# Changing a minibinder against a Sulfurimonas porin family protein

Target, a porin family protein from Sulfurimonas: MTKQLSALTLASILSASAALANEEVANTNENKETFHHKEEKVYVVAKGLMTNGDTIQEGEASVKGKNGKGFGIDLGYRTGTGVNFEIDYAYTELDVTETTPTEETHATGKYHSFSFDLLYAYHLNEPFAIFAKAGYEYEKEKINTLGVDKSDTGFLYGAGFEYELKENLAFIFEYEDSTIDGPKGYTLAAGLVIGLDVLP

Starting binder: FLRELLRIFRQFMQQIKENGMTQEEQQQLYQLRQEARKRGGTPEDKQRIRQVKEQYRQRGYKYIFQFMQQVFQLLQQ

Folding the sequences together gives this model.
């Protein structure tokens, strides 16, 4: 059920961003490359993560997650056309409560996520960009007290914005969710994008 | 929670639209870059462009901080 709410949230963010982008494009058709796409660059993202939690059913047990927190490190390549490629790693821990008809068990869930992502970024003005992302995700879930140690794959999707703070440094805020079921829920992230001067 | 996050984000977008770099300023920056290219990209042109970009960036800083403050407050509920 939360996946439907997450999809509506993503659609709303993308719709609002697209509407604003369409207004700006209609007003500036003659003024193209420096408004909308930054030049080619390799970059790193360092970000802190929080997850909202979700409740899932495992047979007669209800598994609830909360207080998810972690970090992410991404390596990206901006093509200069608005399209970026990223490989992302994230680690998240959350509080997990399993409730059965007879007992309640508290544990820590540990999540390692790897993804390959395609992003499209669109600058509304020189320092400010909005973006959307989609990708393929591999996630390893480990909840030792509950005997959970499993891997799954799925698709991730997200949206966010960047704001340039100085040359090769930007603030980033990001909303992300995936098709992988689990007690983690969707993710909010904030951090820094660090451009690298490594291209010829 | 998500409804409130969207409201906070829309407020942020509106503040950047109203108080950030304008469309006229974007056009002026584009023209400044084109004039610099015609002159071969002199050190004076590059410094001027850098200074103008920094001025435009600064207009948004407080709205980023306000956005994050509101998000943190929402997370504490």
């Amino acid at each position: 059920m939360t996946k439907q709410l997450s999809a509506l949230t993503l659609a709303s963010i993308l719709s609002a961003s697209a509407a604003l982008a369409n207004e700006e494009v209609a007003n500036t058709n003659e003024n193209k490359e420096t408004f909308h796409h930054k030049e080619e660059k390799v970059y790193v993202v360092a970000k802190g993560l929080m997850t909202n939690g979700d409740t899932i059913q495992e047979g007669e047990a209800s598994v609830k997650g909360k207080n998810g927190k972690g970090f992410g490190i991404d390596l990206g390549y901006r093509t200069g056309t608005g399209v970026n490629f990223e490989i992302d790693y994230a680690y998240t821990e959350l509080d997990v409560t399993e409730t059965t008809p007879t007992e309640e068990t508290h544990a820590t869930g540990k999540y390692h996520s790897f993804s390959f992502d395609l992003l499209y970024a669109y600058h509304l003005n020189e320092p400010f960009a909005i973006f959307a992302k989609a990708g393929y995700e591999y996630e390893k879930e480990k909840i030792n007290t509950l005997g959970v140690d499993k891997s799954d794959t799925g698709f991730l999707y997200g949206a966010g914005f960047e704001y340039e703070l100085k040359e090769n440094l930007a603030f980033i805020f990001e909303y992300e969710d995936s098709t992988i079921d689990g007690p983690k829920g969707y993710t909010l992230a904030a951090g820094l994008v660090i451009g690298l001067d490594v291209l010829p | 929670f998500l409804r409130e996050l969207l409201r906070i984000f829309r407020q942020f977008m509106q503040q950047i639209k109203e108080n950030g770099m304008t469309q006229e300023e974007q056009q002026q920056l584009y023209q400044l870059r084109q004039e610099a290219r015609k002159r071969g990209g002199t050190p004076e042109d590059k410094q001027r462009i850098r200074q103008v970009k920094e001025q435009y960036r600064q207009r948004g800083y407080k709205y980023i901080f306000q956005f994050m403050q509101q998000v943190f407050q929402l997370l504490q509920q």

All structures and binding outcomes here come from computer prediction, and none is a laboratory measurement.

## Variant 1

Q: In the binder's first helix, L6 rests on target S12 and I13, while R37 in the second has no lasting contact. What does L6I+R37P do?

A: Predicted affinity is much lower. I6 meets target T9 and S12, P37 makes no steady contact, and binder K53 loses its salt bridge to target E126. Proline may disrupt the helix, but the two changes cannot be separated.

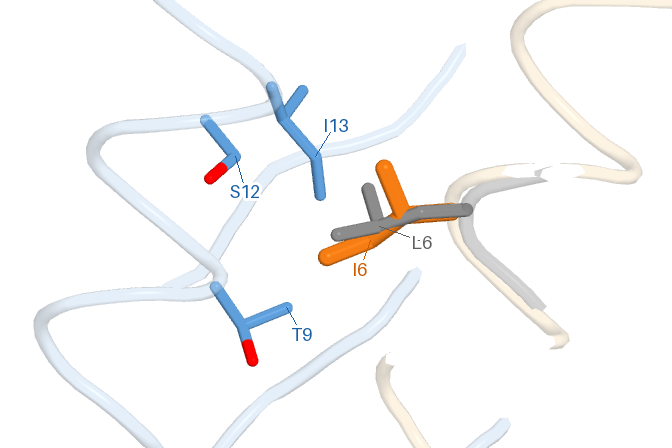
L6I beside target T9, S12 and I13, with the old side chain gray, the new one orange and target residues blue. In every panel, a dashed line is a polar contact in that particular model; the text counts only contacts that most of the models share.

## Variant 2

Q: Also in the first helix, binder L5 lies against target L188, and binder K17 pairs with target E23. How does L5Y+K17L fare?

A: It is expected to enhance affinity and becomes the best design so far. Y5 reaches target F173, and L17 settles on target L124 and F128. Trading a salt bridge for nonpolar packing may suit this greasy surface, though either change could be responsible.

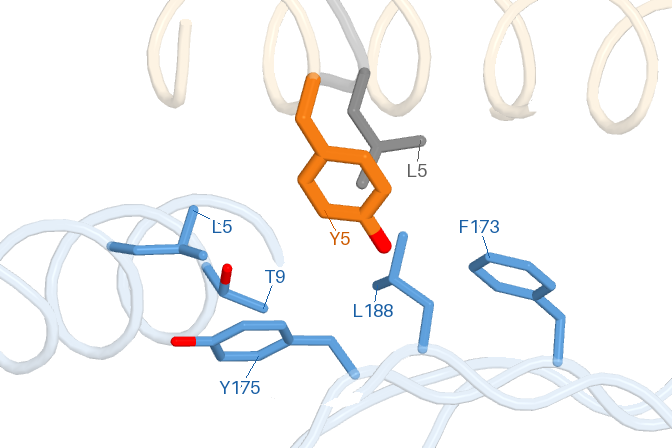
L5Y with target L5, T9, F173, Y175 and L188.

## Variant 3

Q: Binder I16, in the first helix, sits against target F128 and Y163. What follows from I16S?

A: The variant is far inferior by the score. S16 keeps only F128, and the binder shifts. A small polar side chain probably cannot replace isoleucine's packing against the two rings.

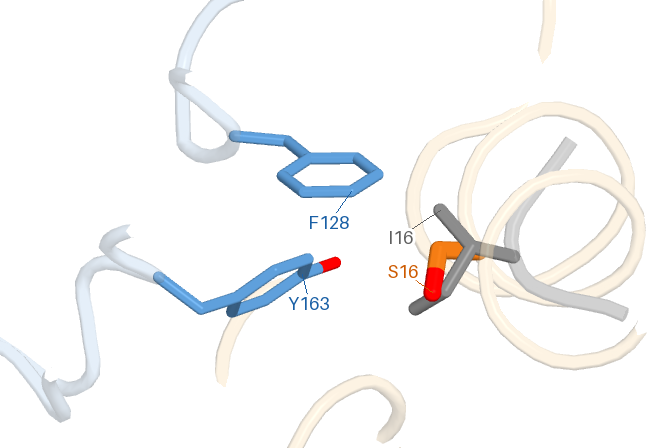
I16S with target F128 and Y163, the old binder overlaid on the new pose.

## Variant 4

Q: Binder M13 covers target F128 and I130, and third-helix Y61 covers target Y163 and L165. What about M13W+Y61I?

A: The pair is expected to reduce affinity sharply. W13 adds target L124, while I61 retains only L165. Crowding by tryptophan and loss of the tyrosine ring are both plausible causes.

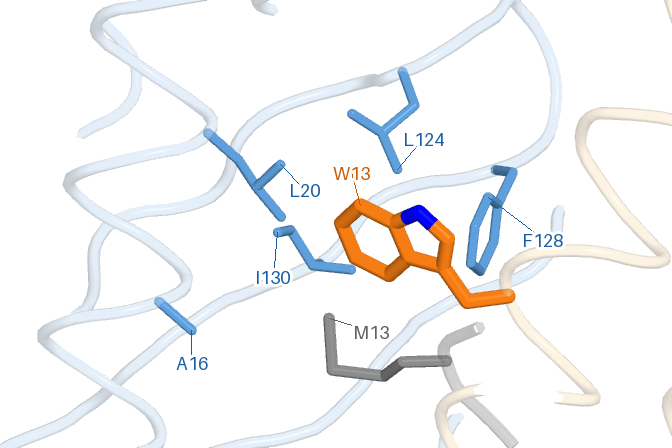
M13W among target A16, L20, L124, F128 and I130.

## Variant 5

Q: Binder Q27, in the second helix, grazes target N31. What does Q27L do?

A: Predicted affinity is about the same, and the change is not kept. L27 finds no steady partner, suggesting that this position contributes little.

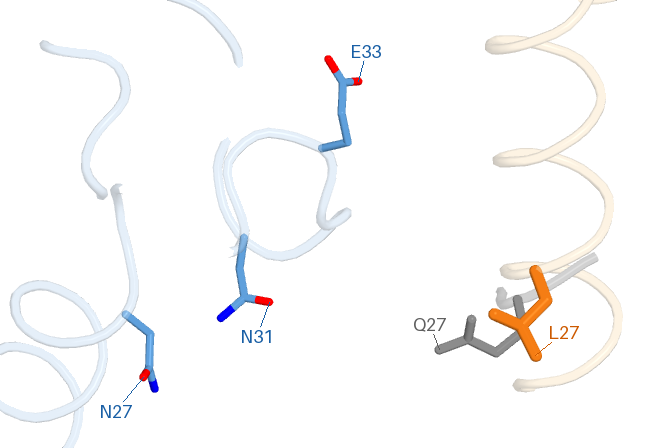
Q27L near target N27, N31 and E33.

## Variant 6

Q: What happens when M13E puts a charge where the binder meets target F128 and I130?

A: The score barely moves, so M13 stays. E13 lies along target L124 and F128, although binder M21 and Q23 lose hydrogen bonds to the target. Glutamate's carbon stem may supply enough packing while its charge stays exposed.

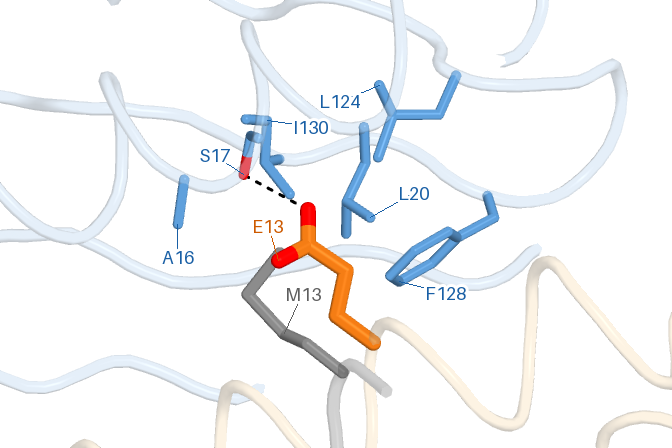
M13E with target A16, S17, L20, L124, F128 and I130.

## Variant 7

Q: Binder I16 contacts target F128 and Y163, and third-helix F67 contacts target F161 and F173. How does I16E+F67W compare?

A: Predicted affinity is far lower, and the binder repositions. E16 keeps both rings and hydrogen-bonds to target N125 and Y163, while W67 adds target F171. The extra contacts may not repay burying a charge or fitting a larger ring.

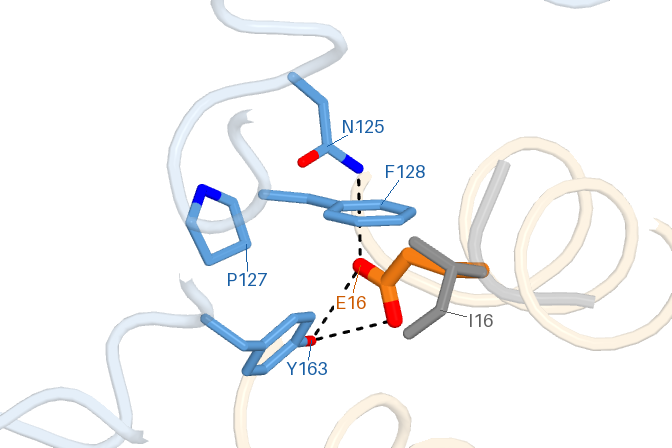
I16E with target N125, P127, F128 and Y163, the old binder overlaid on the new pose.

## Variant 8

Q: In the third helix, binder E54 only brushes target L165. What comes of E54S?

A: It is inferior by the score. S54 has no steady contact, and neighboring K53 loses its salt bridge to target E164. The effect may be indirect, since serine favors helices less than glutamate does.

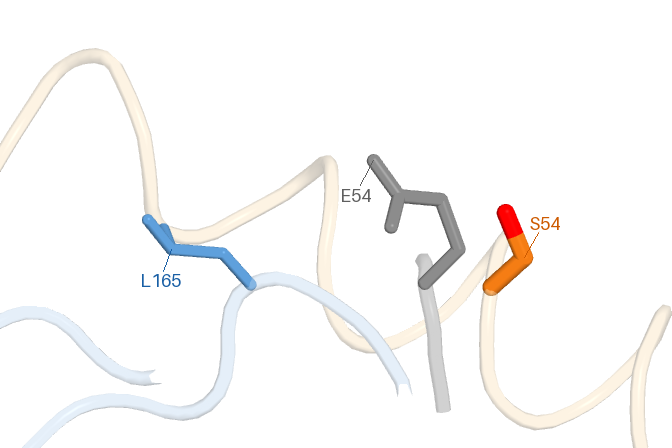
E54S beside target L165.

## Variant 9

Q: Nearby, binder Y56 makes glancing contact with target Y163. What does Y56D do?

A: A large reduction in affinity is expected. D56 touches target P127, and the binder moves, separating its Y5 from target F173. The old contact hardly explains this, but aspartate may weaken the helix or repel target E126.

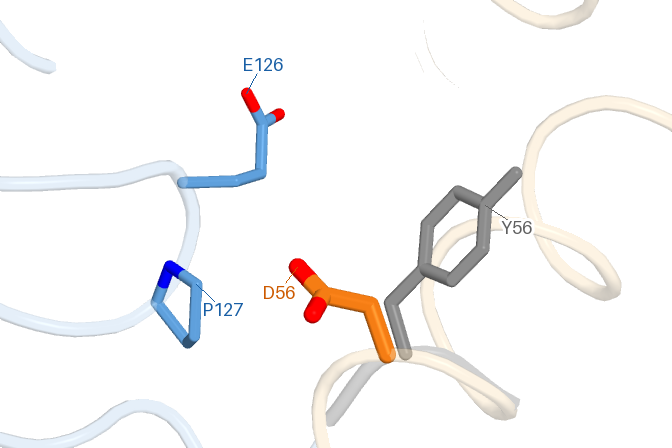
Y56D with target E126 and P127, the old binder overlaid on the new pose.

## Variant 10

Q: Binder M13 lies on target F128 and I130, and binder Y61 on target Y163 and L165. What is the effect of M13A+Y61D?

A: Predicted affinity is much lower, and the pose changes. A13 retains only F128, and D61 scarcely reaches L165. Since position 13 tolerates glutamate and both variants replacing Y61 fare badly, suspicion falls on losing the tyrosine, though that change is never tested alone.

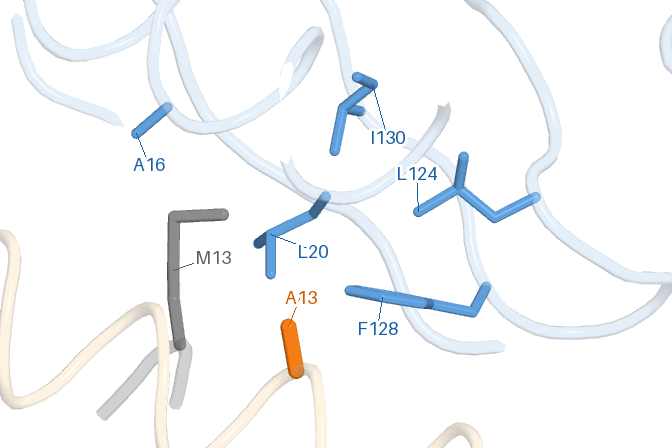
M13A with target A16, L20, L124, F128 and I130.

## Variant 11

Q: Near the end of the third helix, binder L75 rests on target M50 and L188. How does L75E fare?

A: It is level by the score and is not adopted. E75 meets target N52 and hydrogen-bonds to target Y186. At this edge, polar contacts apparently can substitute for nonpolar ones.

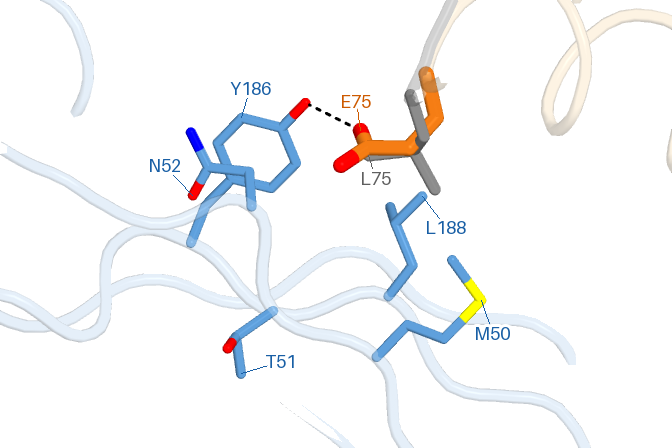
L75E with target M50, T51, N52, Y186 and L188.

## Variant 12

Q: Binder R10, in the first helix, has no regular partner, while binder F67 spans target F161 and F173. What about R10A+F67L?

A: This variant is expected to reduce affinity greatly. A10 also lacks a partner, and L67 reaches only F161. Reduced aromatic packing is a likely reason, although R10A could contribute.

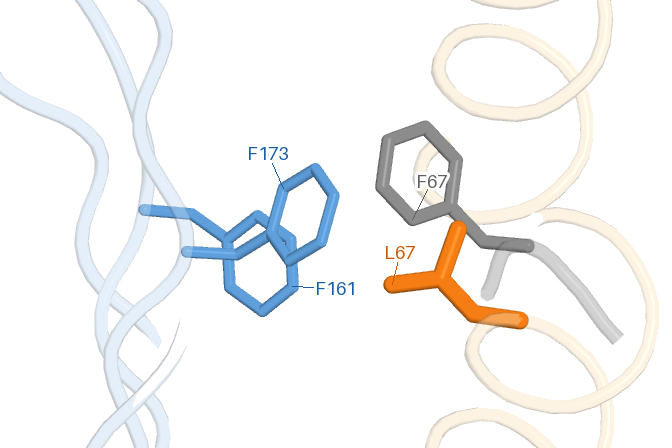
F67L with target F161 and F173.

## Variant 13

Q: Third-helix K53 of the binder forms salt bridges with target E126 and E164. What does K53Y do?

A: Predicted affinity is higher, making this the best design so far. Y53 lies against target E126, P127 and E164 and hydrogen-bonds to E164. A broad ring with a polar tip seems to suit this spot better than a flexible charge.

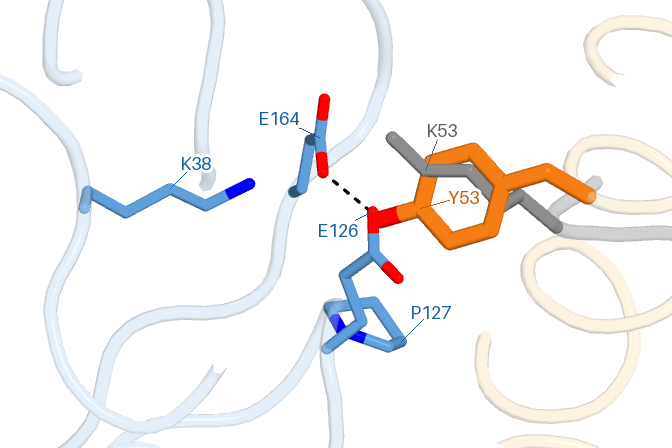
K53Y with target K38, E126, P127 and E164.

## Variant 14

Q: Binder R57, in the third helix, contacts target P127, pairs with E164 and hydrogen-bonds with Y163 and L165. Binder L75 touches target M50 and L188. What follows from R57S+L75A?

A: The pair is far inferior by the score. The binder shifts, S57 holds no steady contact, and A75 only skims its partners. Position 75 tolerates glutamate, so losing the arginine network is the likelier cause, though unproven.

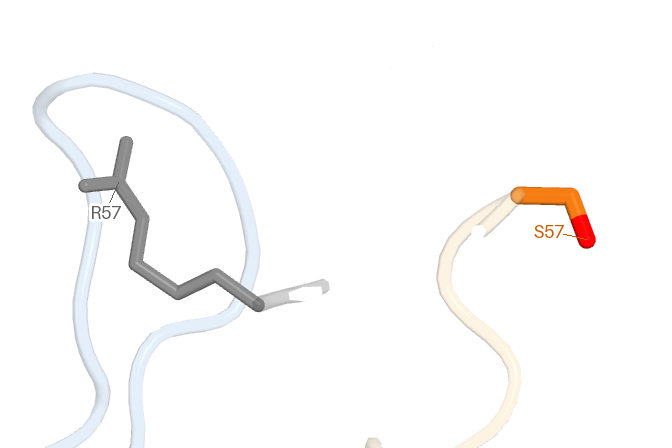
R57S with the old binder overlaid on the new pose and no target residue close enough to draw.

## Variant 15

Q: Binder I8, in the first helix, has no lasting contact, and binder R57 engages target P127 and Y163 through L165. How does I8L+R57S compare?

A: Predicted affinity is far lower. No reliable pose emerges, so new contacts cannot be read. I8L is a conservative change, which again points toward R57.

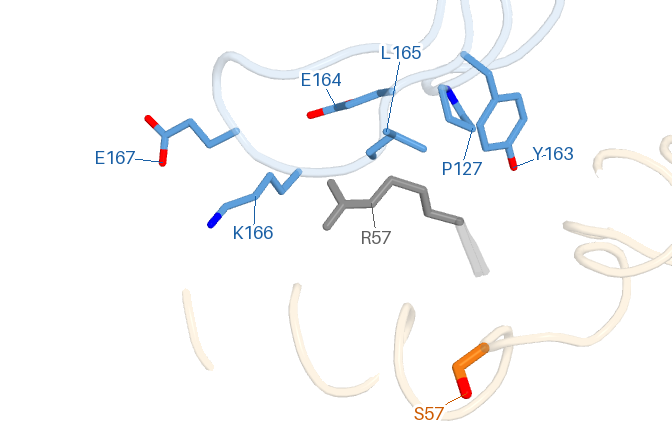
R57S overlaid on the earlier design's pose, with target P127 and Y163 through E167.

## Variant 16

Q: Binder Q26, in the second helix, touches target F35 and hydrogen-bonds to target E126. Third-helix F72 has no steady partner. What does Q26E+F72L do?

A: Expected affinity is essentially unchanged, and neither change is kept. E26 moves against target N125 and retains a hydrogen bond to the E126 backbone, while L72 stays unengaged. The contacts gained and lost may balance.

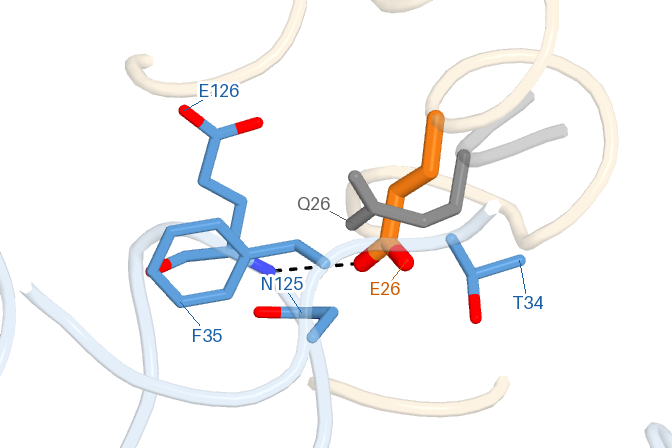
Q26E with target T34, F35, N125 and E126.

## Variant 17

Q: Binder R57 binds along target Y163 through L165, and third-helix M68 rests on target F171 and F173. What comes of R57G+M68F?

A: It is expected to reduce affinity severely, and the binder has no dependable placement. Glycine removes the arginine side chain and may loosen the helix, consistent with the other R57 variants. The effect of M68F remains unknown.

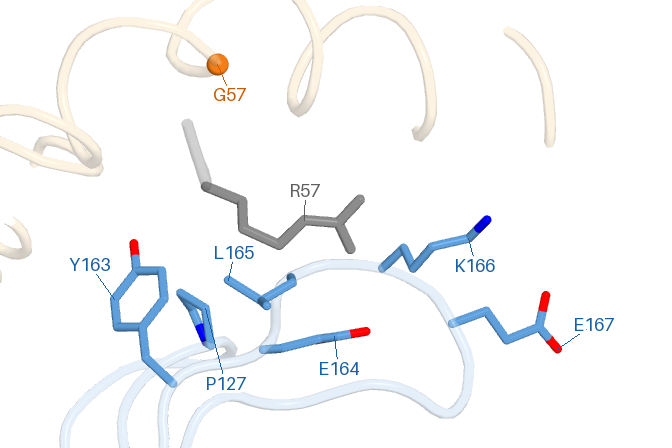
R57G overlaid on the earlier design's pose, with target P127 and Y163 through E167.

## Variant 18

Q: At the start of the first helix, binder L2 touches target T9, Y175 and Y186. Binder Q26 contacts target F35 and E126. How does L2P+Q26E fare?

A: The variant is superior by the score, and both changes are kept. P2 retains only Y186, E26 meets target T34 and N125 while keeping the E126 backbone hydrogen bond, and binder Y5 moves onto target L188. Proline often suits a helix's first turn. Q26E brings no gain alongside F72L, so L2P or the combination may matter, but the contacts do not settle this.

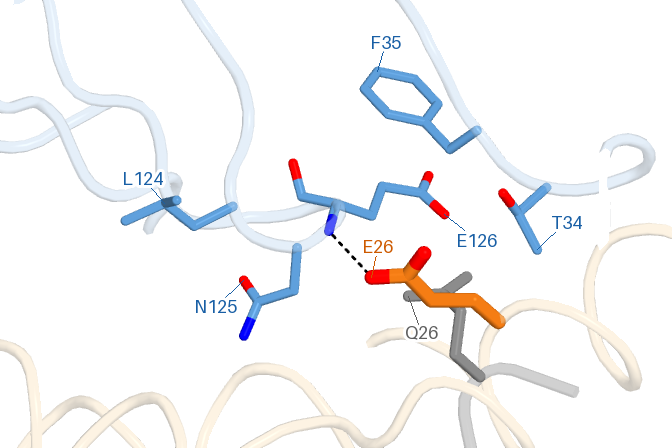
Q26E with target T34, F35, L124, N125 and E126.

## What this target wants from a binder

The best design overall carries L2P+L5Y+K17L+Q26E+K53Y, and its predicted affinity is much higher than the starting binder's, with a confidently modelled interface.

Final binder: FPREYLRIFRQFMQQILENGMTQEEEQQLYQLRQEARKRGGTPEDKQRIRQVYEQYRQRGYKYIFQFMQQVFQLLQQ

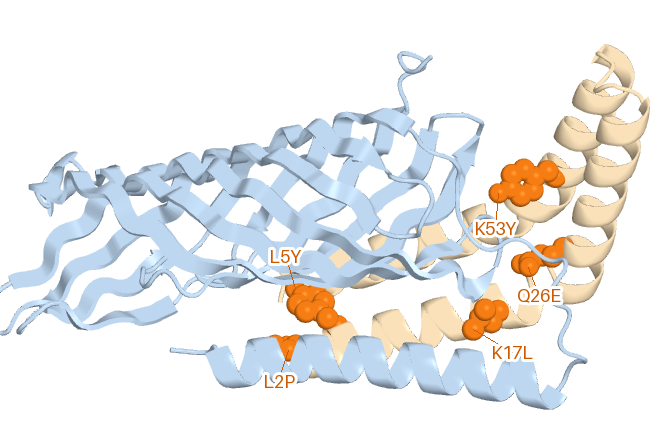
The final complex, with the target pale blue, the binder pale orange and side chains that differ from the start as orange spheres.

The predictions favor nonpolar coverage of the target's aromatic strand residues F128, F161, Y163, F171 and F173. Binder I16 has the most direct support, and Y61 and F67 appear to need their rings, judging from paired changes. Binder F9, F12, I64, M68 and V71 complete this surface but are not tested individually.

Around target E126, P127 and E164, the predictions favor large side chains that both pack and hydrogen-bond: tyrosine at binder position 53 and, from paired changes, arginine at 57. They also favor keeping binder E54 and Y56 despite their slight contacts. Binder positions 13 and 75 tolerate glutamate, and position 27 tolerates leucine.

The predictions argue against a small polar residue at binder position 16, aspartate at 56, and shortening 57 or 61. They give no support for adding bulk or charge to the aromatic core merely to make more contacts.